Researcher: The target is a MerR family transcriptional regulator from Lactobacillaceae: MMNIAQVSEKFDITKETLRYWERSGLLPTIPRNESGYRDYGEYELNWIFFIQAMRKAGVSIEALVEFVELYRLKTDTRAAQKQLLVEQRDKLEQQKREIEKTLNYLNYKLDNFENHVLNYEIEKLHYKIDKKDQ

The starting nanobody is: QVQLQESGGGLVQPGGSLRLSCAASGFTSSRGAMSWVRQAPGEGREWVSFINIGSGRIYYADSVKGRFTIARDNVKNTLYLLMDSLKSDDTAVYYCAKQEFYPGFDARRYWGQGTQVTVSS

Modelled complex:
């Protein structure tokens, strides 16, 4: 059993983030000890691990809330759960392609840096290139 | 005092269509789901379709994709299931269900009384 400070350190998640996940419906009710402080057991820690892993994989909070809501239905919703995860994977793949396009543009600018940026500095900023800068 | 009342069931021939309605009242949560669940004689319950109230996102079981359409009228607070191309194995009691979701995995589930759909020639 762990308190919130121990969980925060173990998972490298702020206490504020842990409380936010509770309010958002991503976590089960956290038991309280005799003093009224949160007392995390293995069940709660397994949920924290799952949510963190999905967040690290880039799955949005909104998608995770929907996933948890499907899990909370007492009917077998495994097909719907799989469909939701597939859609999140496809969204991430689209984002990856957009990032790759941006990187290609930056690489192009970097590859042409001498011819493009330096000429701009000479012409527009009246930058003076001097081999004997002091 | 949450209440759900289904209607629109009946006897229909294979290939036919029906529209089920579920009138809902007494709900207070902005988060939750509404669903259609069916139970054939001698079988367990099978979910058919699900709509998330907050996101509006719709899900269908593989067995009904392309044939059934779930829709919600927020003004009338009514959930619909439009069933096309009905087959004999669609014969079941169809239930409307509502879950209201609260933090901490606290949820309250409500069921209607069910409406019978019978597909036979």
């Amino acid at each position: 059993m762990m308190n919130i400070a121990q969980v925060s350190e173990k998972f490298d998640i702020t206490k504020e983030t842990l409380r936010y996940w509770e309010r958002s419906g991503l976590l089960p009710t956290i038991p309280r000890n005799e003093s009224g402080y949160r007392d995390y057991g293995e069940y709660e820690l397994n949920w924290i691990f799952f949510i963190q892993a999905m967040r690290k994989a880039g799955v949005s909070i909104e998608a995770l809330v929907e996933f948890v809501e499907l899990y909370r239905l007492k009917t077998d919703t495994r097909a719907a759960q799989k469909q939701l995860l597939v859609e999140q994977r496809d969204k991430l793949e689209q984002q990856k392609r957009e990032i790759e396009k941006t990187l290609n543009y930056l690489n192009y600018k970097l590859d042409n840096f001498e011819n493009h940026v330096l000429n701009y500095e000479i012409e527009k900023l009246h930058y003076k290139i001097d081999k004997k800068d002091q | 005092q949450v209440q759900l009342q289904e209607s629109g069931g009946g006897l229909v021939q294979p290939g036919g269509s029906l529209r089920l309605s579920c009138a809902a009242s007494g709900f207070t949560s902005s988060r939750g789901a509404m669903s259609w669940v069916r139970q054939a004689p001698g079988e367990g319950r099978e979910w058919v379709s699900f709509i998330n109230i907050g996101s509006g996102r719709i899900y269908y079981a593989d067995s009904v994709k392309g044939r059934f359409t779930i829709a919600r009228d927020n003004v009338k607070n009514t959930l619909y299931l439009l069933m096309d191309s009905l087959k004999s194995d669609d014969t079941a009691v169809y239930y409307c269900a509502k879950q209201e979701f609260y933090p901490g995995f606290d949820a309250r589930r409500y069921w209607g009384q069910g409406t019978q759909v019978t597909v036979s020639s």

Where do they meet?

Modeller: Mainly along the target's helix bearing Glu66, Glu69, Leu70 and Arg72, the loop from Leu73 to Thr77, and the following helix. The nanobody's CDR3 also reaches the target loop from Leu26 to Thr29. Numbering is sequential along each chain. Every structure here is predicted, and every binding outcome is computed from those structures rather than measured.

Researcher: Binder Asn52 packs against target Glu66 and hydrogen-bonds to Glu69, while binder Phe101 lies against Glu69 and Arg72. Is complex formation favoured or disfavoured by N52K/F101R?

Modeller: Disfavoured, in the prediction. No reliable pose emerges. Positive charges near these glutamates apparently cannot replace the original contacts, though neither replacement can be blamed alone.

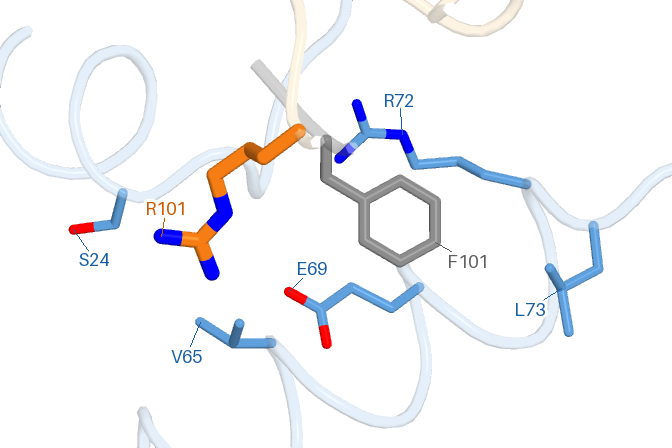
F101R overlaid on the incumbent's pose, with the old side chain gray, the new one orange, and target residues including Glu69 and Arg72 blue. Each close-up shows one of several predicted models, with close polar atoms joined by dashes; only those that persist from model to model count as bonds in the text.

Researcher: Binder Gln99 rests on target Leu73, and binder Phe101 on Glu69 and Arg72. Does the Q99D/F101D variant show enhanced affinity over the incumbent, still our starting design?

Modeller: No, predicted affinity is greatly diminished, and the pose is uncertain. Aspartates probably suit neither the nonpolar Leu73 nor the acidic Glu69.

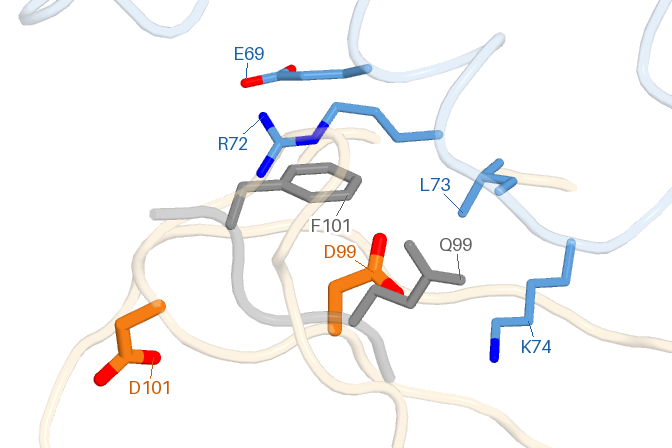
Q99D/F101D overlaid on the incumbent's pose, near target Glu69, Arg72 and Leu73.

Researcher: Binder Phe105 nestles among target Leu26, Leu27, Pro28, Trp47, Val68 and Arg72. Which way does F105L shift affinity?

Modeller: Sharply downward, by prediction, with no dependable pose. Leucine remains hydrophobic but probably cannot fill this pocket as the ring does.

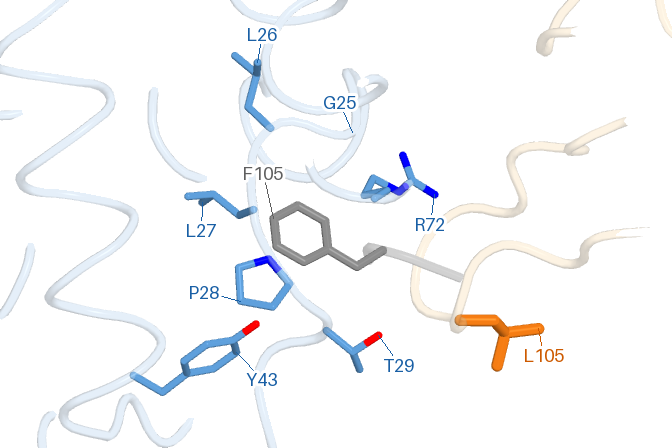
F105L overlaid on the incumbent's pose, near target Leu26, Pro28 and Arg72.

Researcher: Binder Gly104 hydrogen-bonds through its backbone to target Thr29. Is binding lost with G104L?

Modeller: Yes, predicted binding declines, and the new contacts are unclear. A side chain may hinder the close backbone approach that glycine allows.

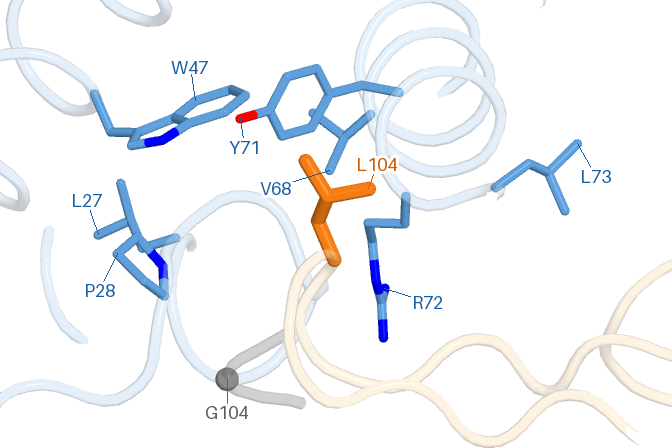
G104L overlaid on the incumbent's pose, near target Leu27, Pro28 and Arg72.

Researcher: Binder Ile58 grazes target Gln83, and binder Gln99 contacts Leu73. Does I58T/Q99R favour or disfavour the complex?

Modeller: It disfavours the modelled complex, leaving no convincing pose. Arginine might be unwelcome near target Arg72 and Lys74, but its effect cannot be separated from the threonine's.

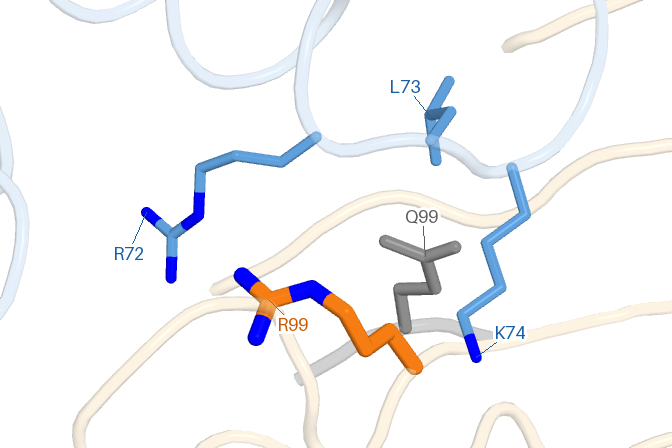
Q99R overlaid on the incumbent's pose, near target Arg72, Leu73 and Lys74.

Researcher: Binder Arg31 forms a salt bridge with target Glu69. Does R31K enhance affinity over the incumbent?

Modeller: No, computed affinity is diminished, and the placement is uncertain. Since the charge is kept, arginine's reach or hydrogen-bonding geometry may matter here.

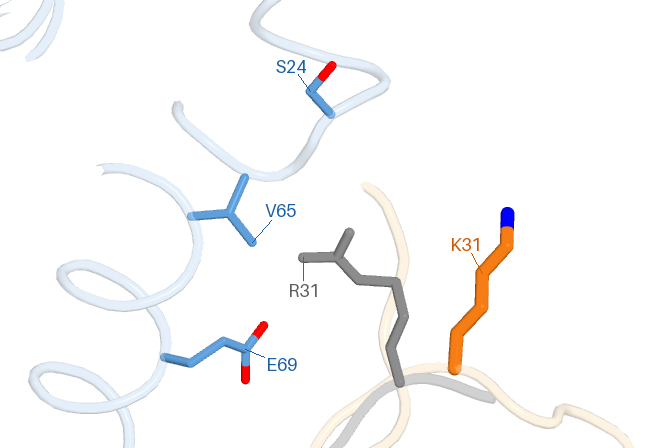
R31K with target Ser24, Val65 and Glu69.

Researcher: Binder Pro103 only brushes target Glu22, Arg23 and Gly25. In which direction does P103Q move affinity?

Modeller: Neither; predicted affinity is about the same, so the incumbent stays. Glutamine just skims Arg23, suggesting a peripheral position. Elsewhere, changes may cancel: for example, binder Arg31 loses its salt bridge, while binder Trp47 gains contacts with target Leu73 and Thr75.

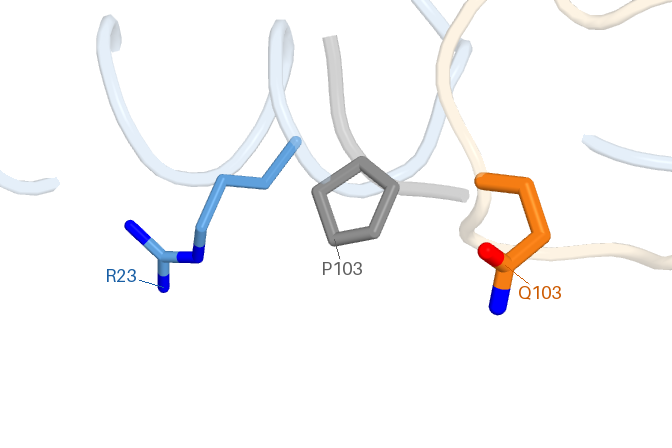
P103Q beside target Arg23, with the incumbent overlaid on the variant's pose.

Researcher: Binder Phe105 occupies its hydrophobic pocket, and binder Asp106 hydrogen-bonds through its backbone to target Arg72. Is binding lost with F105V/D106E?

Modeller: Yes, binding is expected to decline, and no trustworthy pose results. Valine plausibly underfills the pocket, although the glutamate may also influence the outcome.

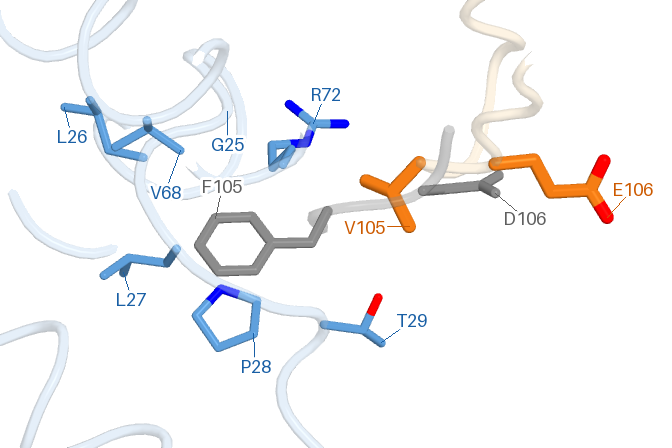
F105V/D106E overlaid on the incumbent's pose, near target Leu26, Pro28, Val68 and Arg72.

Researcher: Binder Gln99 and Arg109 lean on target Leu73 and Lys74, respectively. Is complex formation favoured or disfavoured by Q99T/R109Y?

Modeller: Favoured, as modelled, and this variant becomes the incumbent. Thr99 and Tyr109 keep the same partners. Tyrosine may relieve repulsion with Lys74, and compact threonine may suit Leu73, but neither is isolated.

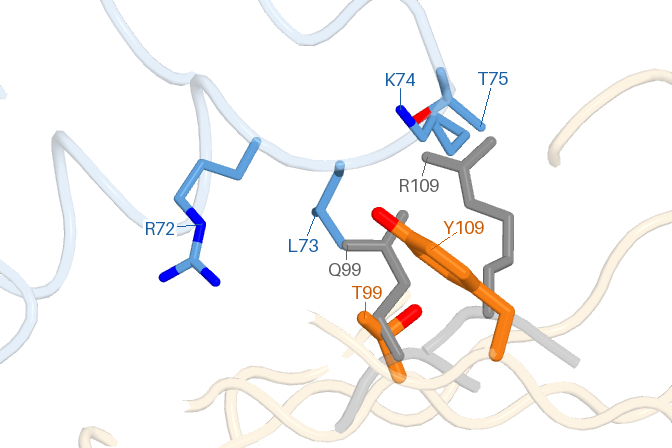
Q99T/R109Y with target Arg72, Leu73, Lys74 and Thr75.

Researcher: Binder Phe101 now covers target Glu69, Arg72 and Leu73. Does the F101I variant show enhanced affinity?

Modeller: No, modelled affinity is much diminished, with no reliable pose. A branched side chain probably cannot reproduce the ring's broad, flat contact.

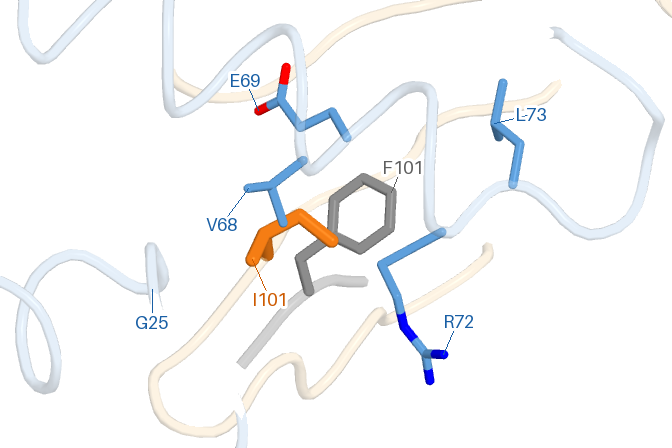
F101I with target Glu69, Arg72 and Leu73.

Researcher: Binder Ala33 scarcely reaches target Leu73. Which way should A33I shift affinity?

Modeller: Upward; predicted affinity rises, and the replacement joins the incumbent. Ile33 packs against Leu73, probably filling spare space with nonpolar surface. Binder Phe50 and Arg57 gain contacts with target Ala80 and Leu84, respectively, although binder Arg31 loses its salt bridge.

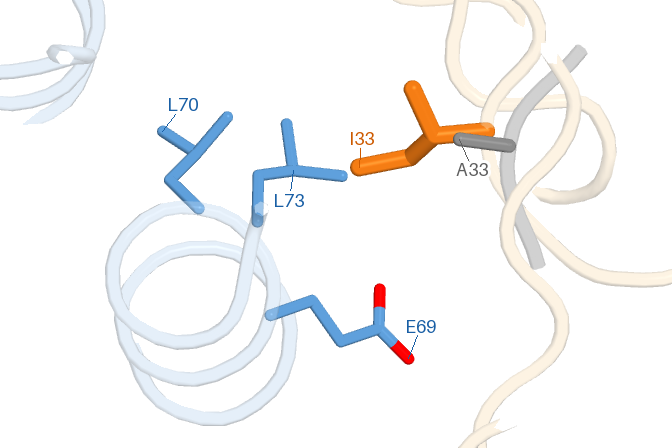
A33I with target Glu69, Leu70 and Leu73.

Researcher: Binder Tyr59 lies against target Ala80 and Gln83. Is binding lost with Y59R?

Modeller: Yes, predicted binding declines steeply, and the pose is unresolved. A flexible, charged chain is probably a poor substitute for a ring on this partly nonpolar surface.

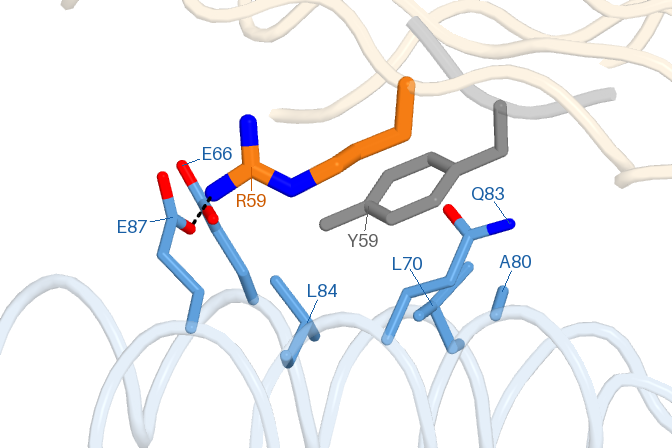
Y59R with target Leu70, Ala80, Gln83 and Leu84.

Researcher: Returning to binder Phe101, against target Glu69, Arg72 and Leu73, does F101T favour or disfavour complex formation?

Modeller: It is predicted to disfavour it strongly. Threonine hydrogen-bonds to Glu69, but the ring's packing disappears, as do backbone hydrogen bonds from binder Tyr102 and Asp106 to target Arg72. The ring may also help position CDR3.

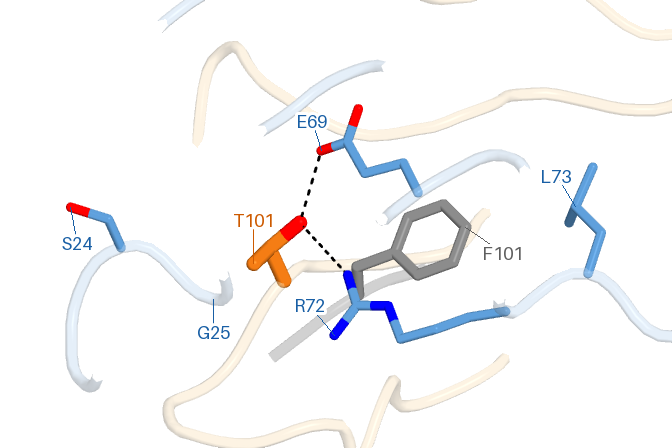
F101T with target Glu69, Arg72 and Leu73.

Researcher: Binder Phe50 contacts target Leu70 and Ala80. Does F50A enhance affinity over the incumbent?

Modeller: Yes, computed affinity is enhanced, and the replacement is carried forward. Ala50 makes no consistent target contact, but binder Ile33, Val37 and Tyr59 gain packing against target Leu70, Thr75 and Glu66, respectively. Removing the ring may let its neighbours settle closer.

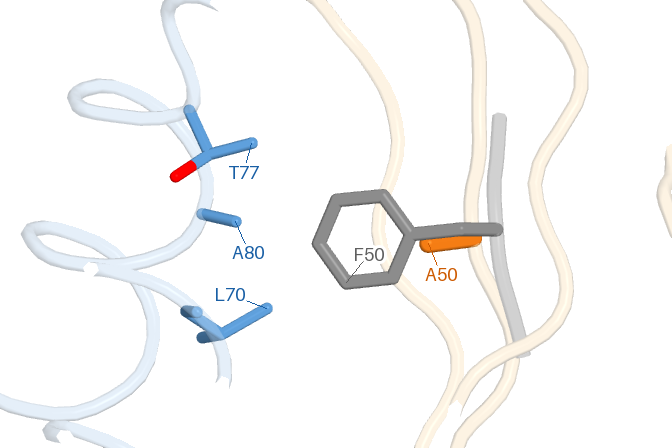
F50A with target Leu70, Thr77 and Ala80.

Researcher: Binder Gly104 still hydrogen-bonds to target Thr29. In which direction does G104I shift affinity?

Modeller: Downward; predicted affinity drops sharply. Isoleucine meets target Gly25, Val65, Val68, Glu69 and Arg72, but the Thr29 bonds vanish. Added bulk probably displaces the loop, at a cost the new packing cannot repay.

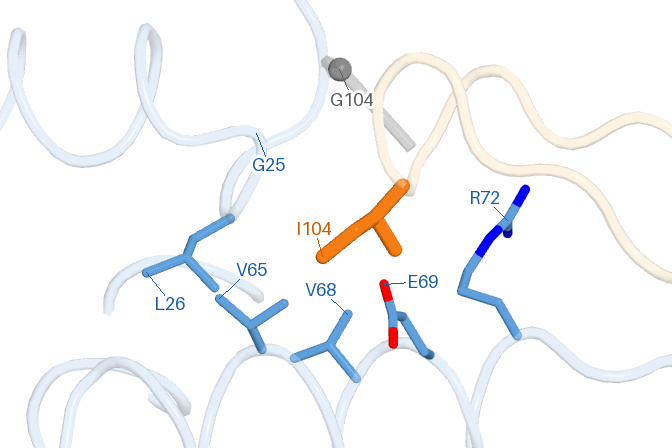
G104I near target Gly25, Val68 and Arg72, with the incumbent overlaid on the variant's pose.

Researcher: Binder Ala107 has no persistent contact with the target. Is binding lost with A107T?

Modeller: No, predicted binding is preserved at about the same level, and the incumbent stays. Threonine hydrogen-bonds to target Arg72. Binder Tyr102 regains its backbone bond to that arginine while binder Phe105 loses its own, and binder Tyr109 picks up target Leu73. These contacts do not explain the lack of improvement.

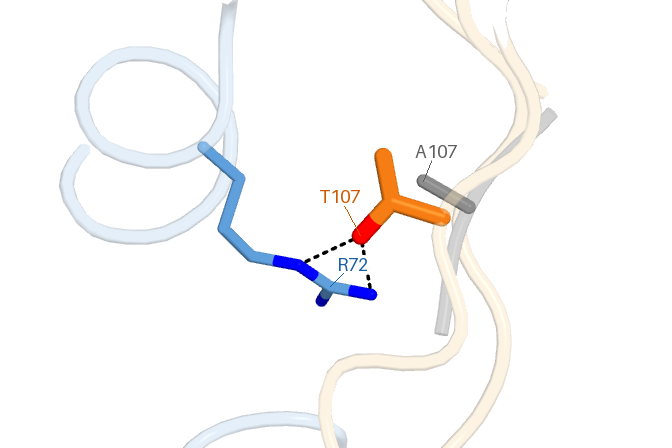
A107T with target Arg72.

Researcher: Which design ranks highest overall?

Modeller: The one carrying A33I/F50A/Q99T/R109Y: QVQLQESGGGLVQPGGSLRLSCAASGFTSSRGIMSWVRQAPGEGREWVSAINIGSGRIYYADSVKGRFTIARDNVKNTLYLLMDSLKSDDTAVYYCAKTEFYPGFDARYYWGQGTQVTVSS

It is predicted to bind far better than the start, with moderate confidence in its modelled interface.

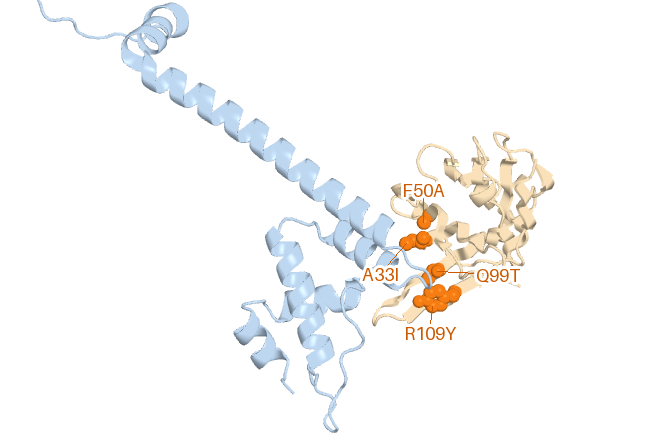
The whole final complex, with the target pale blue, the binder pale orange and the side chains of A33I/F50A/Q99T/R109Y as orange spheres.

Researcher: What does this target want from a binder?

Modeller: In the binder's CDR3, the predictions favour phenylalanine at 101 against target Glu69 and Arg72, phenylalanine at 105 in the hydrophobic pocket, and glycine at 104 for backbone pairing with target Thr29. In CDR2 they favour Tyr59 against target Ala80 and Gln83. Binder Asn52, Ser55 and Arg57 supply polar partners for the target's glutamates, though no variant isolates their contributions.

Around target Leu70 and Leu73, they favour a larger hydrophobic side chain at binder position 33 and a small one at 50, along with binder Thr99 and Tyr109 as a pair. Binder positions 103 and 107 tolerate the polar replacements tried. The predictions argue against bulk at 104, against trading the rings at 59, 101 or 105 for nonaromatic side chains, and against assuming that a charge or a new hydrogen bond can make up for lost packing.